# Nanobody variants against a DinB family protein

The surface covered by the binder was a largely helical face of a DinB family protein from the Bacteroidota/Chlorobiota group. It comprised an aromatic stretch near the N-terminus, a neighbouring cluster of histidines, and the loops bordering both. The binder was a 119-residue nanobody.

Target sequence: MNRPQPDEHAPFYKGYIETVADDVIDELETQAHAFPDFLKALPPEKADYAYAEEKWTLKELLGHIIDTERIMTYRILCISRQDPTPLPGFDENEYVKKSSYLNQDFGKLIEEFGVLRRANLYLFRSLQESELSYRGMANNCTVSVRALLFIIAGHVNHHRRIITERYL

Starting binder sequence: QVQLVESGGGMVQPGGSLRLSCAASGFTVSDYNMSWVRRAPGKGPEWVSYINSFGTEILYADSVKGRFTISRDNAKNTLYLQMNSLKPEDTALYYCARFDEDLPDSTYWGQGTQVTVSS

Predicted structure:
Amino acid sequence: MNRPQPDEHAPFYKGYIETVADDVIDELETQAHAFPDFLKALPPEKADYAYAEEKWTLKELLGHIIDTERIMTYRILCISRQDPTPLPGFDENEYVKKSSYLNQDFGKLIEEFGVLRRANLYLFRSLQESELSYRGMANNCTVSVRALLFIIAGHVNHHRRIITERYL
Amino acid sequence: QVQLVESGGGMVQPGGSLRLSCAASGFTVSDYNMSWVRRAPGKGPEWVSYINSFGTEILYADSVKGRFTISRDNAKNTLYLQMNSLKPEDTALYYCARFDEDLPDSTYWGQGTQVTVSS
Repeated sequence: MNRPQPDEHAPFYKGYIETVADDVIDELETQAHAFPDFLKALPPEKADYAYAEEKWTLKELLGHIIDTERIMTYRILCISRQDPTPLPGFDENEYVKKSSYLNQDFGKLIEEFGVLRRANLYLFRSLQESELSYRGMANNCTVSVRALLFIIAGHVNHHRRIITERYL
Repeated sequence: QVQLVESGGGMVQPGGSLRLSCAASGFTVSDYNMSWVRRAPGKGPEWVSYINSFGTEILYADSVKGRFTISRDNAKNTLYLQMNSLKPEDTALYYCARFDEDLPDSTYWGQGTQVTVSS
């Protein structure tokens, strides 16, 4: 799959996209089991750990990853269907704050990530080259379907790095 | 409460200069990735410039490289865009924006300041 050009996304997504291999579908498939396996191997006490008072626990961070994949996949769906409606952003901090993630089992959240990704992969694999090139407006930014695939994968890669560097 | 207030816009002839300011409150500018974004009449938003929280990565759109300079003053909690050699195609509403690399949609926008470059 061709990589998104710089005009297919806001510049701040460059850091996510650069962490992702050219075959983004293969990387998304691999993440469906590799990221859950990484999380299951963490010390169990880390589930409720935050590396600073105002930072998320691992449960909350994983909940954020799940929220983000739901929103970004909805954008892929709408833009790939050529829906011209500008799509809103979301307040990630408020979503986590208003959630019940802290009260959920970490193992169940890990399972939810895997099930969500496997379901989404049906949509992702179905996308034709013409659909990948479609652009829409999301959170006041131009973004392509192709860029959104790379952003989903890169967001997981980013947070896996944060977990390794800050939470362990 | 997070606020971003842009100022320094106005009318200027081609070849002129303007400096835009973005006064931030409710957060510390150096803790976040910051950007300037513009919206020309009848066009979608265009990223103009970006500075990461550490100040170690600065990016510009190709259309403005060599003419525009992003900077910040941490003591005043203010972001700047120095715009030189202005062209009619730089006419736009200019916004200051805050982004967090951990939060792909965490965007706070100012009200914008109008820049008009006319002969």

All structures were computed, and every effect on binding was a prediction drawn from the modelled interface rather than a measurement. Residues were numbered sequentially along each chain, not by an antibody scheme.

In the starting complex, the binder's CDR3 ran across target residues including Y16, H64, R75, E92 and H158, while its framework residue W47 and CDR2 residue Y50 lay against target F12. Each mutant was made from, and compared with, the best design so far, called the working design.

## S106N/T107L

The binder with S106N/T107L was predicted to be a far weaker hit than the starting design. In CDR3, S106 had formed a backbone hydrogen bond to target E92, and T107 had only grazed target N139. The mutant could not be placed reliably on the target, so its contacts were unknown. Neither edit could be blamed alone, and both were set aside.

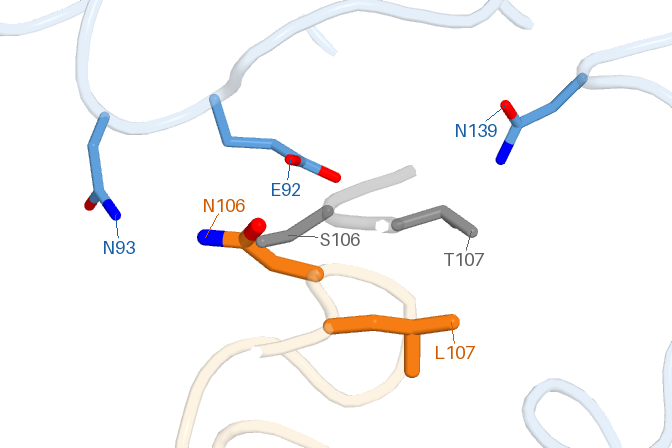
The S106N/T107L edits near target E92, N93 and N139, with old side chains in gray, new ones in orange and target residues in blue. Only one of the repeated predictions is pictured each time, with dashes for its possible hydrogen bonds; some don't hold up in repeat predictions, and the text doesn't count them.

## D102G

Judged against the working design, D102G conferred greatly diminished predicted binding. Binder D102, in CDR3, had hydrogen bonded to target H158, rested against H159, and made backbone hydrogen bonds to H64 and H159. With glycine, no dependable bound arrangement emerged. Removing the carboxylate probably cost the loop a polar anchor among the histidines, and added flexibility may have compounded the loss. Aspartate was retained.

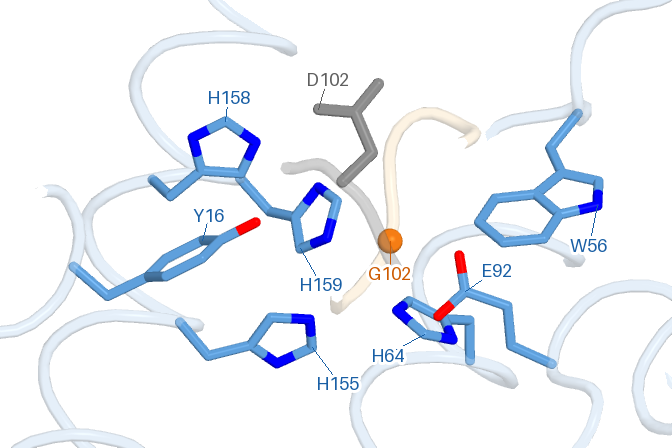
The D102G edit, with target residues including H64, H155, H158 and H159.

## T107I

The computed affinity of the T107I mutant came out far ahead of the working design. Where threonine had scarcely reached target N139, isoleucine at this CDR3 position packed against target F12. Exchanging a hydroxyl for a larger hydrocarbon group plausibly gave that aromatic ring a better nonpolar partner. Elsewhere, binder L59 gained contact with target K14 and binder E101 gained a backbone hydrogen bond to target H158, while binder W109 left target N140. The mutant became the working design.

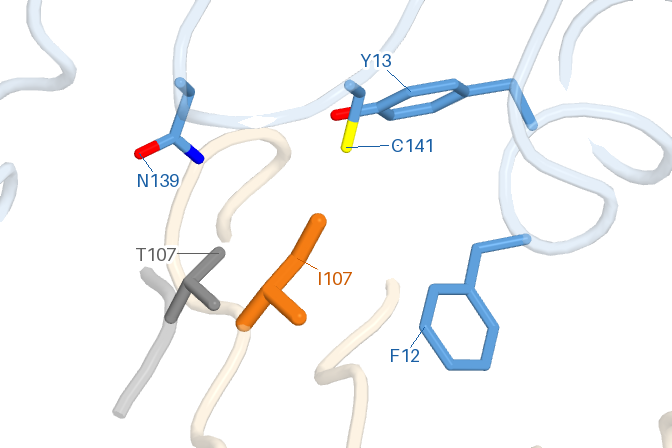
The T107I edit, with target F12, Y13, N139 and C141.

## L103Y

When L103Y was introduced, binding was predicted to weaken sharply. Binder L103, in the middle of CDR3, had lain against target W56 and E92. The tyrosine mutant yielded no trustworthy complex, so the cause could only be inferred: a longer, rigid ring with a polar tip may not have fitted the space occupied by leucine. The edit was dropped.

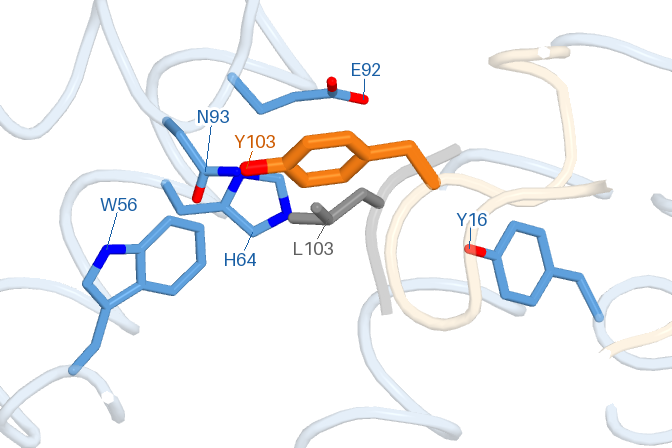
The L103Y mutant overlaid on the earlier design's pose, with target Y16, W56, H64, E92 and N93.

## A97W

With A97W, the binder was expected to grip the target less well. A97, at the base of CDR3, had touched target F12, whereas tryptophan lay against target N140 and C141. Binder S35 also lost contact with target F12, binder L59 parted from target K14, and the backbone hydrogen bond from binder E101 to target H158 disappeared. The bulky indole seemed to have made its new contacts at the expense of the surrounding fit, and alanine was kept.

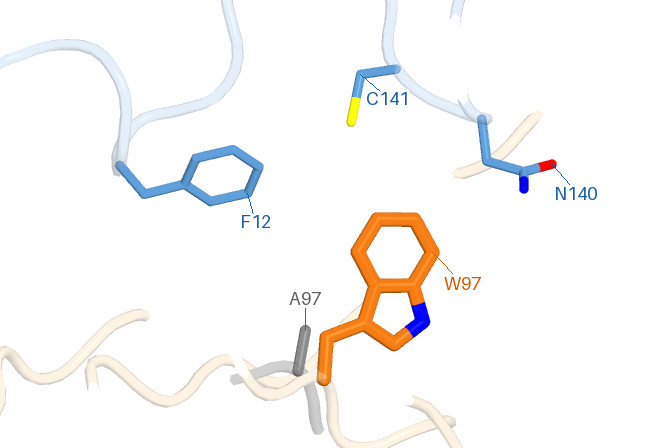
The A97W edit, with target F12, N140 and C141.

## D102L

The D102L mutant was predicted to bind far less avidly than the working design and was not carried forward. Aspartate had tied CDR3 to target H64, H158 and H159, but leucine left the binder's placement uncertain. Leucine is roughly similar to aspartate in shape, yet its side chain cannot hydrogen bond. Together with D102G, this suggested that the histidine cluster called for polar or charged chemistry that filling the space could not replace.

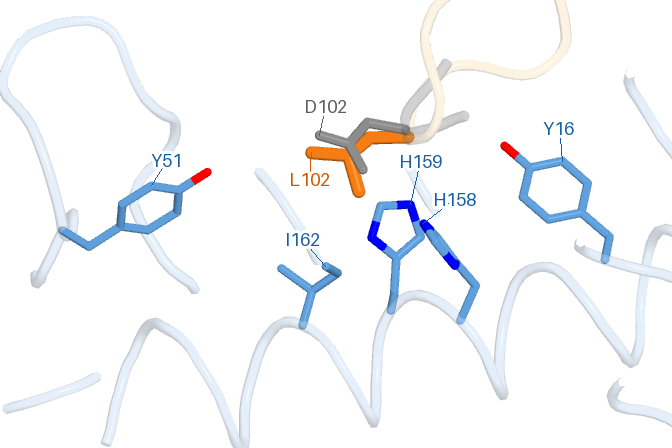
The D102L edit, with target Y16, Y51, H158, H159 and I162.

## F99H

The binder with F99H was a stronger predicted hit than the working design. In CDR3, F99 had contacted target F12, Y13 and Y16, of which histidine kept only F12. Binder P45 gained contact with target N140 and binder L103 with target H64, while binder S35 lost target F12. A smaller, more polar ring may have let the neighbouring loop settle better, although it touched less of the target itself. F99H joined T107I in the working design.

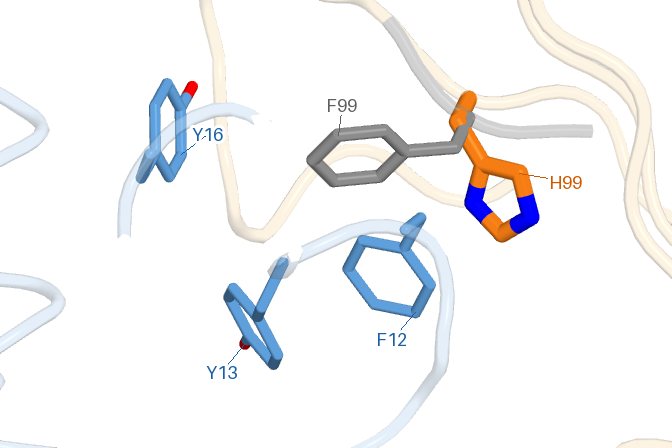
The F99H edit, with target F12, Y13 and Y16.

## F54S

Relative to the working design, F54S conferred much poorer computed binding. Neither phenylalanine nor serine at this CDR2 position made a persistent contact with the target. Nearby, however, binder E57 lost its packing against target K14 and its proximity to the like-charged target E18, and binder E101 lost its backbone hydrogen bond to target H158. The phenylalanine may have supported the shape of CDR2, but the contacts did not readily explain so large an effect. F54 was retained.

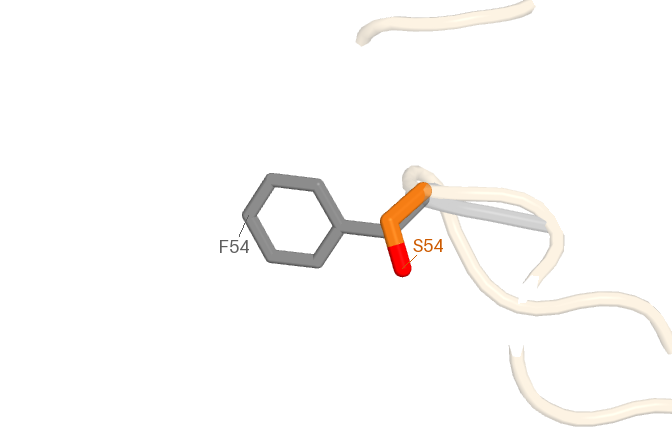
The F54S edit, with the earlier binder overlaid on the new pose and no target residue near enough to be drawn.

## E57T

The predicted affinity of the E57T mutant fell far behind that of the working design. Binder E57, in CDR2, had packed against target K14 and formed a salt bridge with it, while sitting close to the negative charge of target E18. The shorter, neutral threonine held no lasting contact. The pairing with lysine apparently outweighed any repulsion from the neighbouring acid, and glutamate stayed.

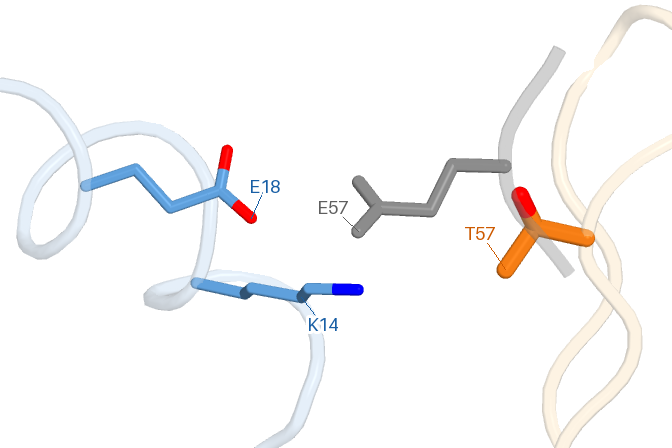
The E57T edit, with target K14 and E18.

## P104W

On introduction of P104W, modelled binding weakened greatly. Binder P104, in CDR3, had nestled among Y16, M72 and H155, all on target helices. No reliable complex was obtained with tryptophan. Losing proline's restraint on the backbone may have disturbed the loop, and the indole may also have been too large for this recess. The working design was unchanged.

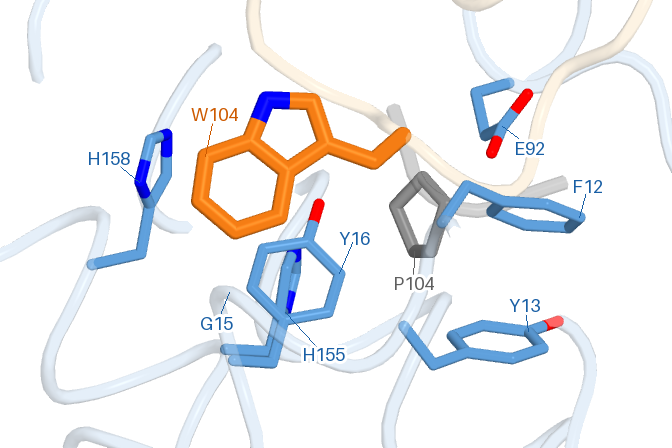
The P104W mutant overlaid on the earlier design's pose, with target residues including Y13, Y16, E92 and H155.

## P104L

With P104L, the binder was predicted to grip the target far less well. Leucine preserved the contacts with target Y16, M72 and H155, also packed against Y13, T68 and I151, and made a backbone hydrogen bond to E92. Binder D105 gained a hydrogen bond to target Y13 and contact with target G89, and binder S106 gained a hydrogen bond to the backbone of target E92. Binder L103 lost contact with target H64.

These mostly added contacts did not account for the outcome. Both edits at this position were consistent with a need for proline's compact, constrained ring, and it was kept.

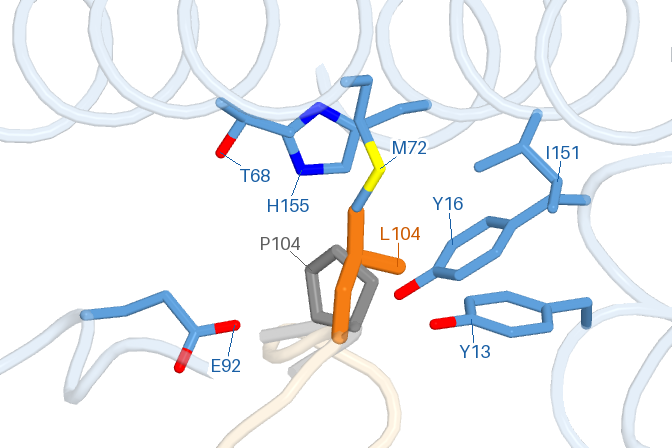
The P104L edit, with target Y13, Y16, T68, M72, E92, I151 and H155.

## N33G/T56S

The N33G/T56S mutant was expected to bind more avidly than the working design. Binder positions 33, in CDR1, and 56, in CDR2, had no sustained contact with the target before or after, so direct interactions offered no explanation. Smaller side chains might have eased the arrangement of the binder's own loops, but neither edit was tested alone. Both were carried forward alongside F99H and T107I.

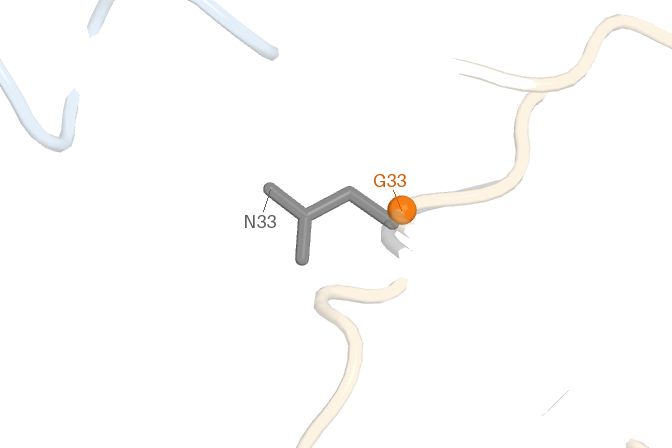
The N33G edit, with no target residue close enough to be shown.

## L59F/I107D

The binder with L59F/I107D was computed to be a much weaker hit than the working design. In CDR2, L59 had touched target P11 and K14, whereas phenylalanine reached only P11. In CDR3, I107 had packed against target F12, whereas aspartate merely brushed target D91, another acid. Binder W47 also lost contact with target A10. A penalty for replacing the nonpolar partner of target F12 would agree with the T107I result, though the two edits could not be separated. Neither was kept.

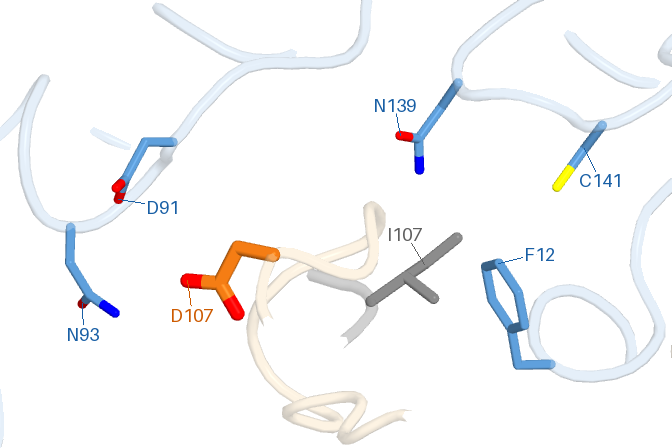
The I107D edit, with target F12, D91, N93, N139 and C141.

## D105V

Compared with the working design, D105V conferred a large loss of predicted binding. Binder D105, in CDR3, had formed a salt bridge with target R75 and a hydrogen bond to the backbone of target F90. It had also rested against target F90 and N139 and made backbone hydrogen bonds to E92 and N139. The valine mutant had no convincing placement, probably because a branched hydrocarbon could replace neither the charge nor the side-chain hydrogen bonding. Aspartate remained.

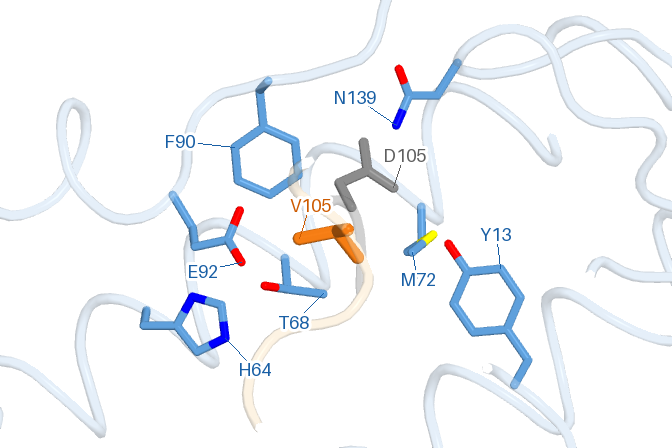
The D105V edit, with target residues including Y13, F90, E92 and N139.

## H99D

The modelled affinity of the H99D mutant came out far behind the working design. Histidine at this CDR3 position had lain against target F12, which aspartate hardly reached, and binder L59 lost contact with target P11. Taken with F99H, this suggested that polarity alone was insufficient, and that a ring suited this aromatic patch better than a short carboxylate. The edit was discarded.

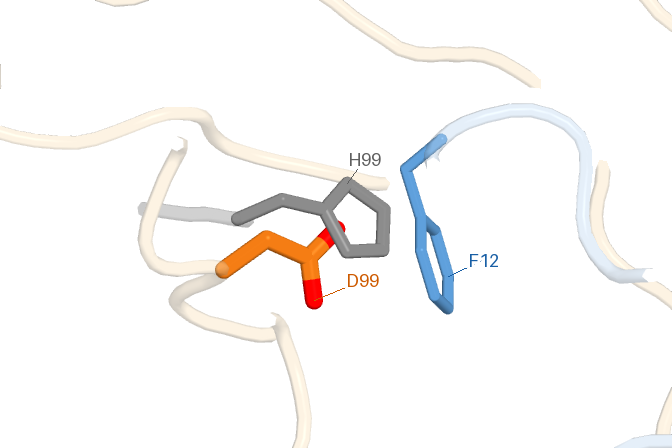
The H99D edit, with target F12.

## The resulting design and its interface

The best design overall carried N33G/T56S/F99H/T107I. It was predicted to bind far better than the starting design, and its interface was modelled with confidence.

Final binder sequence: QVQLVESGGGMVQPGGSLRLSCAASGFTVSDYGMSWVRRAPGKGPEWVSYINSFGSEILYADSVKGRFTISRDNAKNTLYLQMNSLKPEDTALYYCARHDEDLPDSIYWGQGTQVTVSS

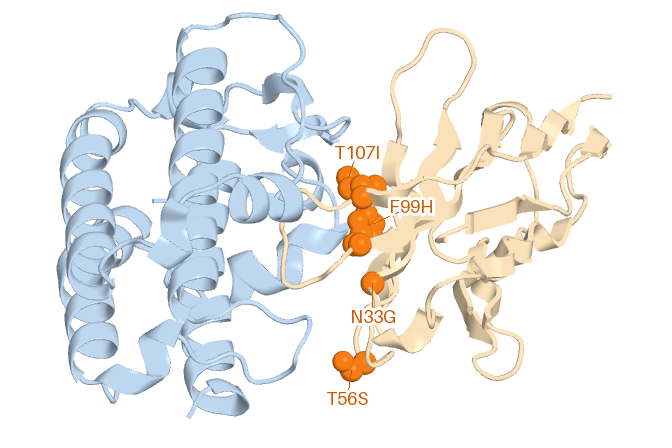
The whole final complex, with the target in pale blue, the binder in pale orange and the side chains that differ from the start as orange spheres.

The predictions favored an interface centred on binder CDR3 residues 102 to 105. They preferred aspartate at 102 for the target's histidines, leucine at 103 beside target W56, proline at 104 among target Y16, M72 and H155, and aspartate at 105 opposite target R75. Around target F12, which binder W47 and Y50 also covered, they preferred nonpolar isoleucine at 107, a histidine ring at 99 and a small residue at 97. In CDR2, they favored glutamate at 57 to pair with target K14, and phenylalanine at 54 despite its lack of a steady contact. Binder G33 and S56 were supported only as a pair.

The predictions argued against removing the acids at binder positions 57, 102 and 105, enlarging 97 or 103, replacing the proline at 104, and placing an acid at 99 or, less certainly, at 107. On this surface, they favored matched chemistry and fit over additional contacts.